# A helical minibinder for a RinA family transcriptional regulator

Target, a RinA family phage transcriptional regulator from Caldicellulosiruptor: MSMLDSNIFRAIEKVLYHYFDIKRELKDKEEEIMNSHKNELRINITNVGFYSDPTASTAIKLCSEELELMRKWIQIVDLARAKFKDTGKERLLEMKYFEELAIEYICSKLHIERRTFYHWRDDIVVYIANLAAKYGLYDPENNKIEIPAFLTAKSLKKCGTKKNK

Starting binder, 75 residues: DLERLEEINEELLDLYARLNQVIDQFRRIADRNGSEEAERIAERLEEQKERVLQLIFRVLILIRREARRERERNQ

Computed backbone of the complex, before any changes:
Amino acid sequence: MSMLDSNIFRAIEKVLYHYFDIKRELKDKEEEIMNSHKNELRINITNVGFYSDPTASTAIKLCSEELELMRKWIQIVDLARAKFKDTGKERLLEMKYFEELAIEYICSKLHIERRTFYHWRDDIVVYIANLAAKYGLYDPENNKIEIPAFLTAKSLKKCGTKKNK
Amino acid sequence: DLERLEEINEELLDLYARLNQVIDQFRRIADRNGSEEAERIAERLEEQKERVLQLIFRVLILIRREARRERERNQ
């Protein structure tokens, strides 16, 4: 394997492009769970004979594998940003993935050639792949990577959002 | 041991980044001066970079195996 597999590379780039969407999705789901907890407390006061514990149930939901996956990806991206802090690579990461600016514009603003742009991009993505492997999200032996479910093609079609499949 | 493997892994990531930087420097020299020797050096460094990337993935596999073993021992 001379290069990171293209499907892994693309998955990591998708996480980078959607970093703020992941943060928003996590916050929204945590708030939804906490609002449900308040309702379950009210219901459990009136339900004799239930074995459920709404506080324990809420804690389990907040620690779900999908929420932990989102927390891990946010942490991985933040660690990569810290690694490259105060360098042109940090600026490239922000301009390419957060601001979604054109490659030609980024190269002009950072005063780099296209060759350097791709090397810096590769440095960033390889570093993130390494972190993802350490967090158990990327399995290099089996060439498998876990990303938040809402970023898959099946999950990008949300209520009120019209995207062609 | 896991801590030592992680140290090796970080050193390899740093080496990968430094190789990219040096390759860029030689490519710029080749472009500026028309130097075939600088271009050949850059190509040799590209080959070494690919080997370093292979080592990174091999060490990652070892890290994941060792982390799995530690989890099983702690259960």

The site follows the target's helical surface from Arg115 through His119, Asp123 and Tyr127 to Lys134, then continues into a loop carrying Asp139, Pro140 and Glu141. The target's N-terminus and Lys83 lie alongside, and the binder covers the area with two helices. Every structure here, and every gain, loss or tie, is a computed estimate rather than a measurement. Each mutant is made from and compared with the parent, the best design up to that point.

## Around Arg115 and His119

The first mutant has proline in place of binder Asp31 and lysine in place of Ile56. Asp31 forms a salt bridge with target Arg115, close to the like-charged Glu113, while Ile56 grazes target Asn130. The double replacement is predicted to compromise affinity, and the model cannot place the mutant reliably. Proline may disrupt helix 1 as well as removing the bridge, though the lysine could contribute too.

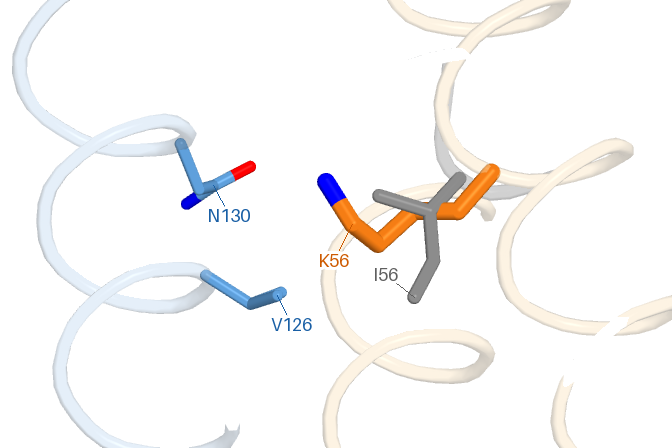
Lysine in place of Ile56 near target Val126 and Asn130, with the old side chain gray, the new one orange and target residues blue. In every panel, a dashed line is a polar contact in that particular model; the description keeps to bonds found in a majority of the models.

Next come valine in place of binder Asn20 and aspartate in place of Glu46. Asn20 rests on target His119 and hydrogen-bonds to Asp123, whereas Glu46 only brushes His119. As a result of the pair, much predicted affinity is lost, and no dependable pose emerges. Valine's inability to make that hydrogen bond is a plausible cause.

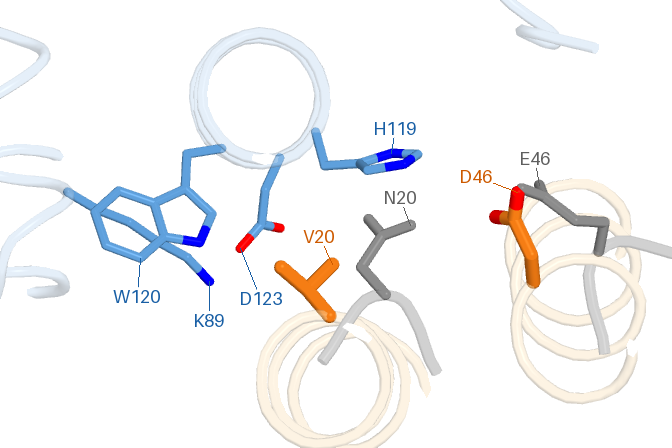
Valine in place of Asn20 and aspartate in place of Glu46, with target Lys89, His119, Trp120 and Asp123.

## From Asp123 to the Asp139 loop

Another mutant combines glycine in place of binder Tyr16 with lysine in place of Arg64. Tyr16 lies against target Asp123 and Val126. Arg64 hydrogen-bonds to the backbone of target Ala133 and Tyr138, forms a salt bridge with Asp139 and leans on Pro140. Relative to the parent, the pair seems to strongly disfavor complex formation in the model, leaving the pose uncertain. Glycine removes a packing surface and lysine offers fewer hydrogen-bond donors, so either could be responsible.

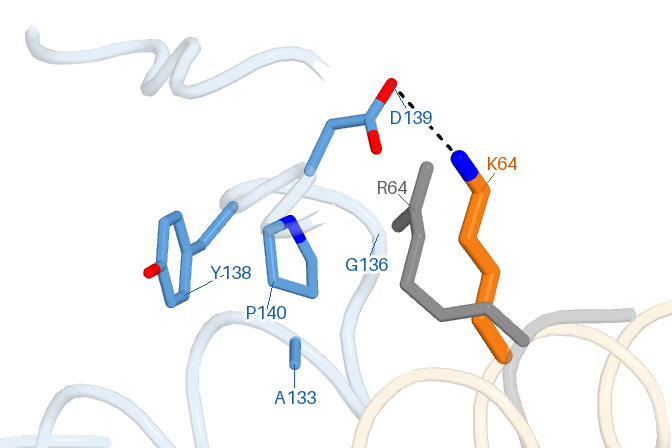
Lysine in place of Arg64, with target Ala133, Tyr138, Asp139 and Pro140.

Glutamate in place of Arg64 alters that same loop contact alone. The replacement is predicted to compromise affinity severely, with no trustworthy pose. A carboxylate cannot donate hydrogen bonds to backbone carbonyls and probably repels target Asp139.

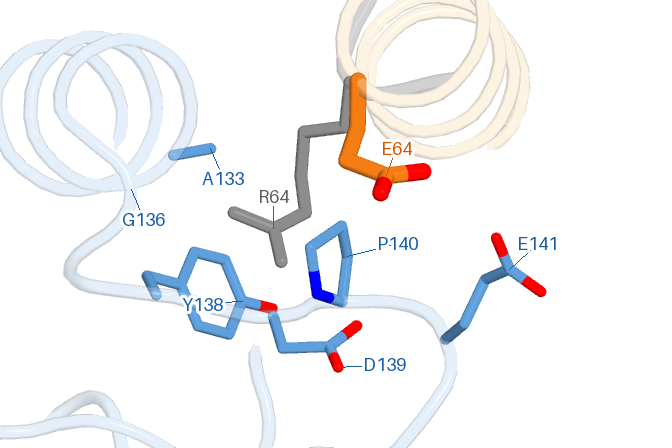
Glutamate in place of Arg64, overlaid on the parent's pose near target Ala133, Asp139 and Glu141.

Asparagine in place of binder Leu13 comes with serine in place of Leu60. Leu13 sits against target Tyr127 and Asn130, and Leu60 against Asn130, Ala133 and Lys134. With these replacements, a great deal of computed affinity is lost and the binder's placement is unresolved. Making both side chains polar likely weakens the central hydrophobic packing.

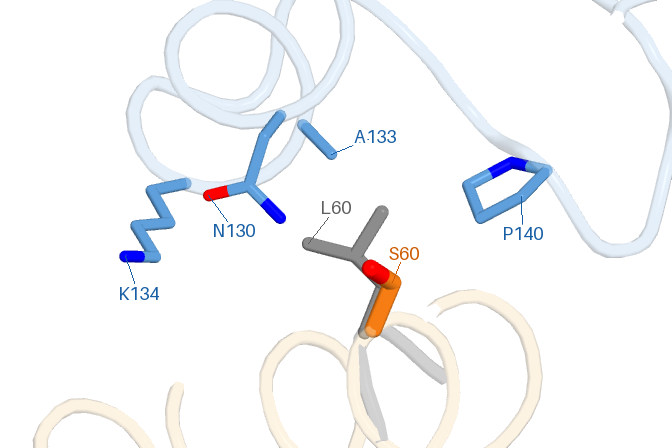
Serine in place of Leu60, overlaid on the parent's pose with target Asn130, Ala133, Lys134 and Pro140.

Proline in place of Arg64 returns to the binder residue that grips the target's Asp139 loop. Relative to the parent, it is expected to disfavor complex formation, and the pose is unreliable. Proline lacks arginine's reach and charge and may also distort helix 2.

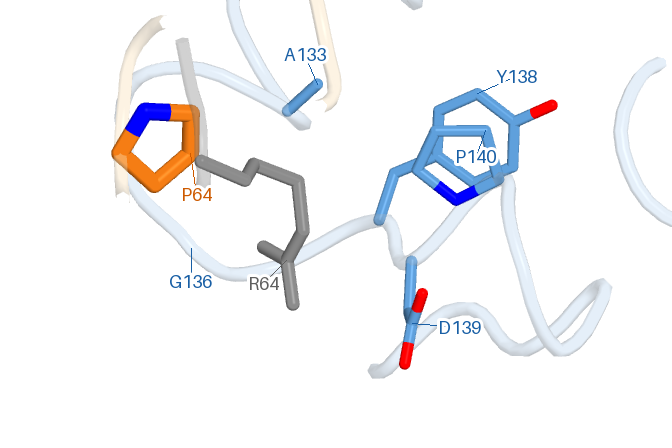
Proline in place of Arg64, with target Ala133, Tyr138, Asp139 and Pro140.

## Along the face of helix 1

Aspartate in place of binder Asn20 is paired with glutamate in place of Asp24. Asn20 hydrogen-bonds to target Asp123, and Asp24 to Thr116 and His119. The double replacement lowers predicted affinity and gives no convincing pose. Aspartate probably sets a negative charge against Asp123 where an amide donated a hydrogen bond, although the glutamate's share is unknown.

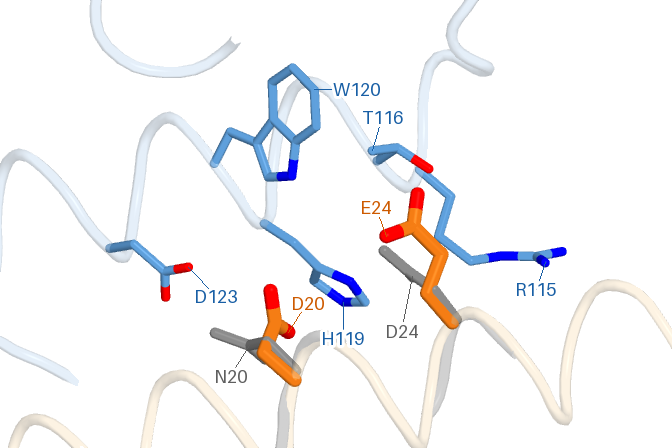
Aspartate in place of Asn20 and glutamate in place of Asp24, overlaid on the parent's pose with target Thr116, His119 and Asp123.

The following mutant has threonine in place of binder Leu13, which contacts target Tyr127 and Asn130, and glutamine in place of Ile63, which skims Lys134. As a result, predicted affinity falls sharply and the model settles on no clear arrangement. Like the earlier asparagine, threonine may be too short and polar for position 13, but neither is tested alone.

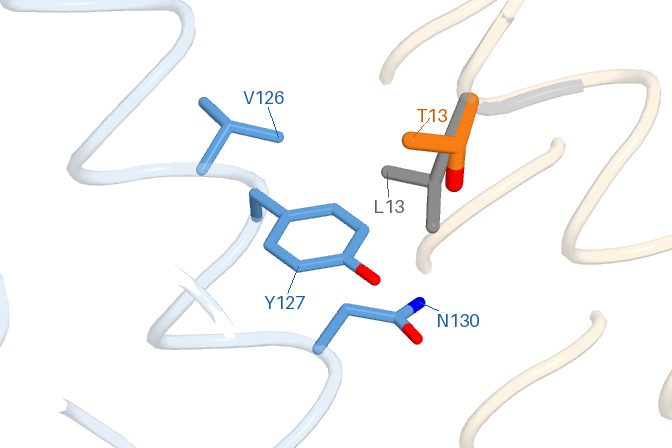
Threonine in place of Leu13, overlaid on the parent's pose with target Val126, Tyr127 and Asn130.

Valine in place of Asn20 recurs, now with lysine in place of binder Glu6. Asn20 meets target His119 and Asp123, while Glu6 has no persistent contact. Relative to the parent, the pair appears to heavily disfavor the modelled complex, whose geometry is uncertain. Large losses with two different companions point toward the valine without isolating it.

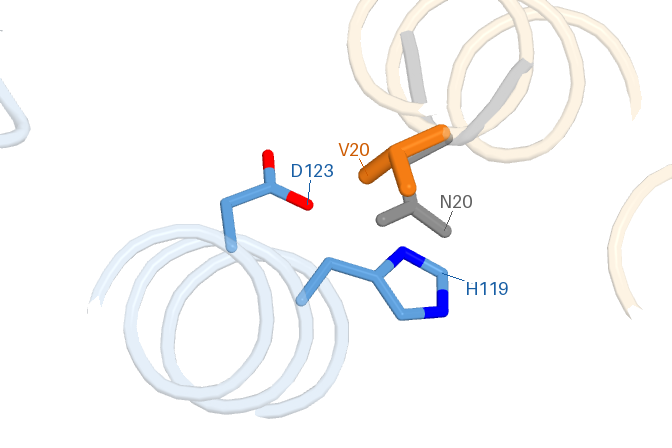
Valine in place of Asn20, overlaid on the parent's pose with target His119 and Asp123.

Tryptophan in place of binder Asp24 changes the residue hydrogen-bonded to target Thr116 and His119. The replacement is predicted to spare affinity, roughly matching the parent, and is not kept. Tryptophan hydrogen-bonds to Thr116 and lies against it, which may offset the missing His119 bond.

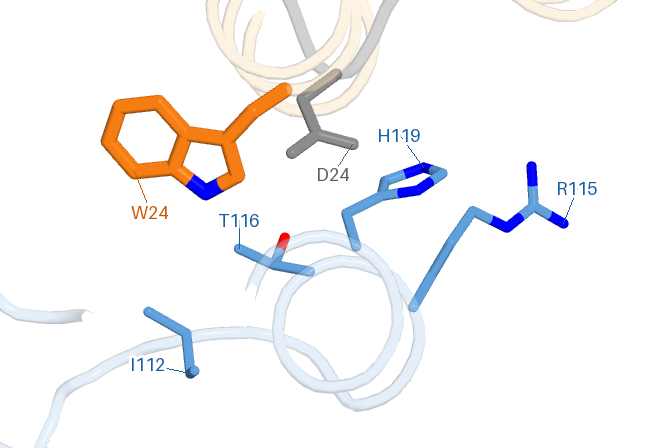
Tryptophan in place of Asp24, with target Ile112, Arg115, Thr116 and His119.

Lysine in place of binder Arg27 accompanies glutamate in place of Arg65. Arg27 lies against target Arg115 despite their like charges, and Arg65 forms a salt bridge with target Glu141. As a result of the pair, predicted affinity is lost, along with any reliable pose. Lysine preserves one likely repulsion, and glutamate may add another at Glu141.

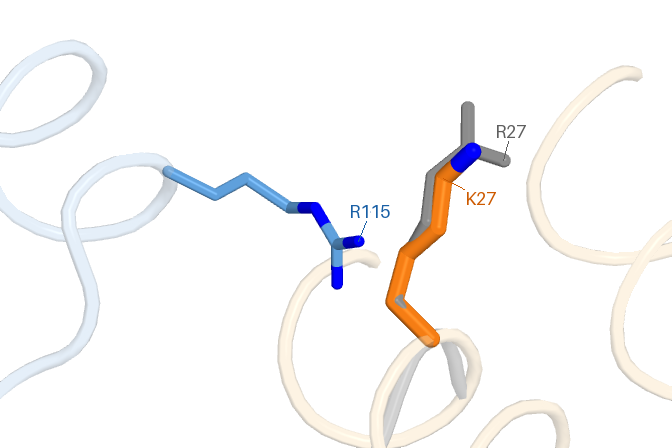
Lysine in place of Arg27, overlaid on the parent's pose beside target Arg115.

Next is phenylalanine in place of binder Ala17, which only just reaches target Lys89 and Asp123. Relative to the parent, it seems to favor complex formation in the model, and this mutant becomes the parent. The ring nestles against target Lys83, Phe84, Asp123 and Tyr127, apparently filling an aromatic-lined space that alanine leaves open.

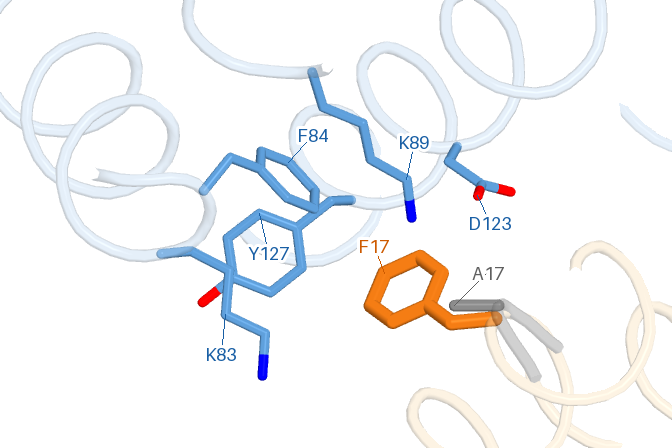
Phenylalanine in place of Ala17, with target Lys83, Phe84, Lys89, Asp123 and Tyr127.

## Helix 2 against Ala133 and Pro140

Tryptophan in place of binder Ile61 enlarges a residue resting on target Pro140 and Glu141. The replacement cuts predicted affinity drastically, and the mutant cannot be positioned with confidence. The indole may be too bulky to lie against this loop.

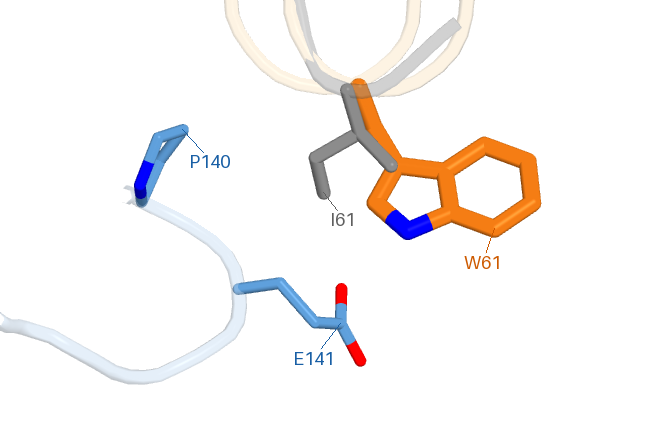
Tryptophan in place of Ile61, with target Pro140 and Glu141.

Alanine in place of binder Arg64 shortens a side chain that, in this parent, hydrogen-bonds to the target's Ala133 backbone and contacts Asp139. As a result, computed affinity is lost. Alanine merely grazes target Pro140, suggesting that arginine's length and hydrogen bonding matter.

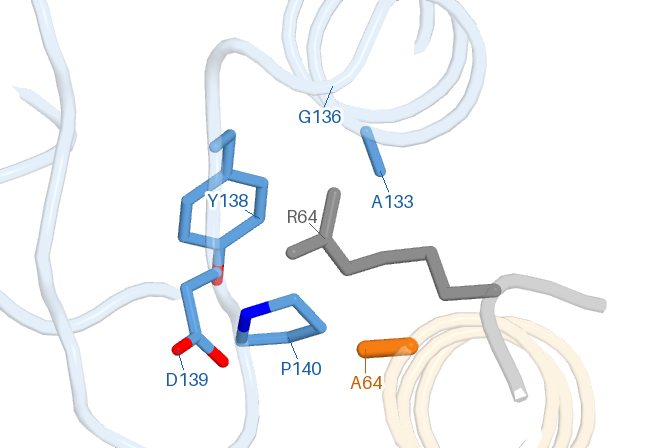
Alanine in place of Arg64, with target Ala133, Tyr138, Asp139 and Pro140.

Histidine in place of binder Tyr16, which covers target Asp123 and Val126, comes with asparagine in place of Arg64, the partner of Ala133 and Asp139. Relative to the parent, the pair is expected to disfavor complex formation. Both new side chains make only glancing contact, probably because they are too short. Binder Leu60 picks up target Pro140, but binder Asn9 loses its hydrogen bond to target Lys134.

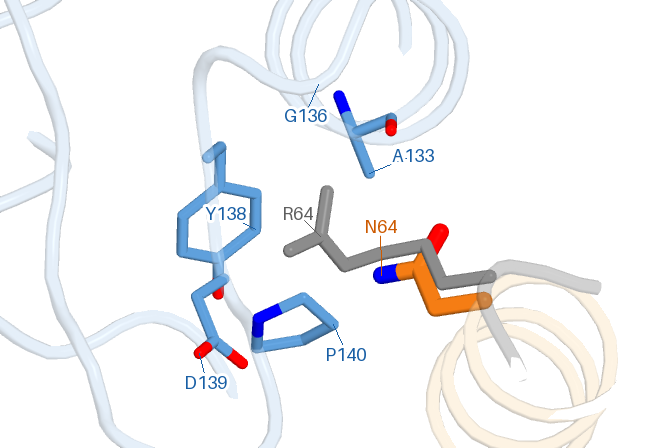
Asparagine in place of Arg64, with target Ala133, Tyr138, Asp139 and Pro140.

Glutamate in place of binder Asp31 is combined with valine in place of Leu60. Asp31 bridges to target Arg115 near Glu113, and Leu60 contacts target Asn130, Ala133 and Lys134. The double replacement is predicted to boost affinity greatly, and both changes carry forward. Glu31 keeps the bridge without crowding Glu113, while Val60 keeps Ala133 and Lys134 but leaves Asn130. Binder Tyr16 and Asn20 gain hydrogen bonds to target Asp122, as Arg64 releases Ala133 and binder Glu10 releases Lys134. The binder may be seated slightly differently.

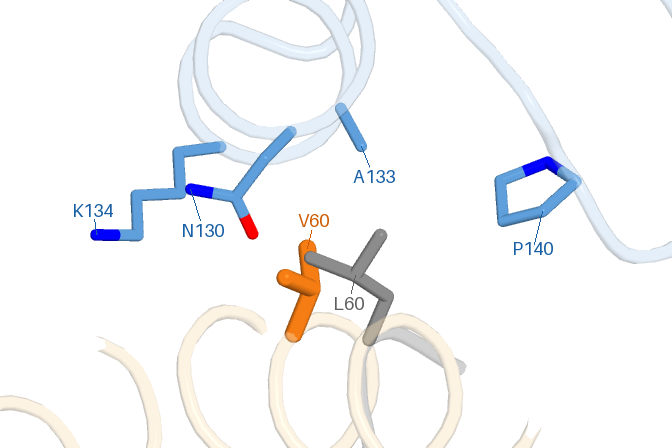
Valine in place of Leu60, with target Asn130, Ala133, Lys134 and Pro140.

Leucine in place of Val60, now resting on target Ala133 and Lys134, reverses one of those replacements while retaining Glu31. As a result, much predicted affinity is lost, so the valine stays. Leucine reaches target Asn130 again, binder Tyr16 leaves target Asp122, and binder Glu10 takes over from Glu6 in bridging to Lys134. This isolates position 60, where the smaller hydrophobic side chain probably lets the helices seat better.

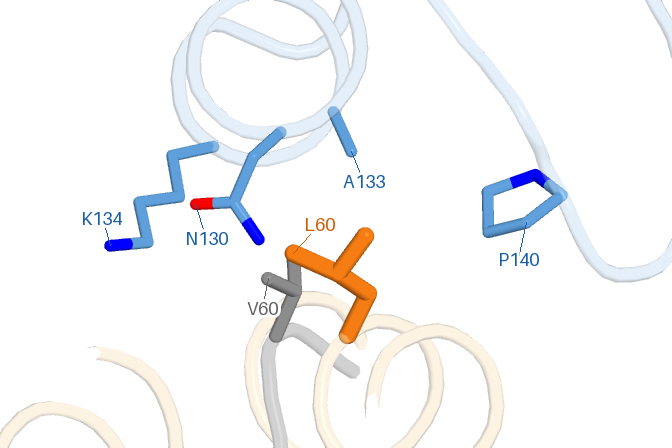
Leucine in place of Val60, with target Asn130, Ala133, Lys134 and Pro140.

## The edges of the site

One mutant has threonine in place of both binder Arg27 and Phe57. Arg27 leans on target Arg115, and Phe57 spans target Leu4, Ala129, Asn130, Ala133, Tyr138 and Pro140. Relative to the parent, the pair seems to favor the modelled complex, and it is adopted. Thr27 still contacts Arg115, while Thr57 only brushes the target's N-terminus and Pro140. Binder Tyr16 moves to target Asp123, the Asp122 bonds disappear, and binder Glu31 again nears Glu113. Removing a positive charge beside Arg115 may help, but neither threonine is isolated, and the contacts do not explain why losing the ring is tolerated.

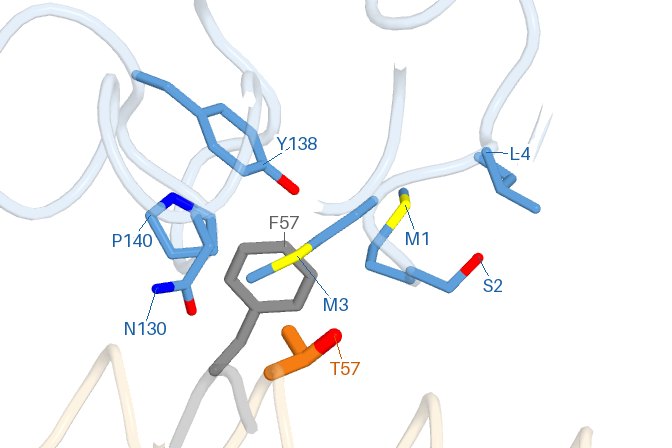
Threonine in place of Phe57, with target Met1 to Leu4, Asn130, Tyr138 and Pro140.

Methionine in place of binder Arg65 changes the salt-bridge partner of target Glu141. The replacement is predicted to leave affinity about the same and is not retained. Methionine makes no lasting contact, so this peripheral bridge probably contributes little.

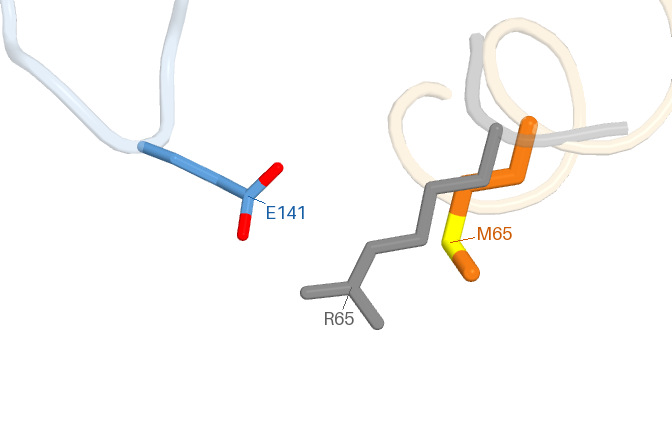
Methionine in place of Arg65, beside target Glu141.

## The interface as a whole

The best design carries Phe17, Thr27, Glu31, Thr57 and Val60. It is predicted to bind far better than the start, with a confidently modelled interface.

Final binder: DLERLEEINEELLDLYFRLNQVIDQFTRIAERNGSEEAERIAERLEEQKERVLQLITRVVILIRREARRERERNQ

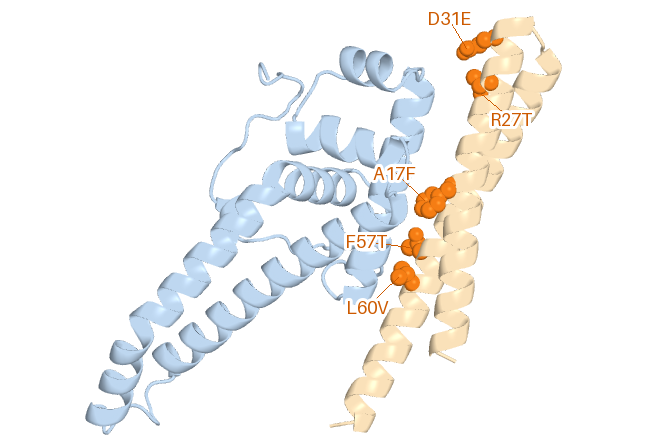
The final complex, with the target pale blue, the binder pale orange and side chains that differ from the start as orange spheres.

The predictions most clearly favor an aromatic ring at binder position 17 against target Phe84 and Tyr127, and valine over leucine at 60 against Ala133 and Lys134. They also favor the long hydrogen-bond donor Arg64 at the Asp139 loop, and isoleucine over bulky tryptophan at 61. Paired replacements suggest, less firmly, keeping hydrophobic Leu13, aromatic Tyr16 and the Asn20 amide facing target Asp123. Opposite target Arg115, the favored design has a neutral residue at 27 and an acid at 31, though neither is tested alone. Positions 24 and 65 each tolerate a very different side chain, and 57 can do without its ring when Thr27 is present. The predictions argue against proline in the helices, acids facing target Asp123 or Asp139, and small polar residues in the central packing at 13 and 60.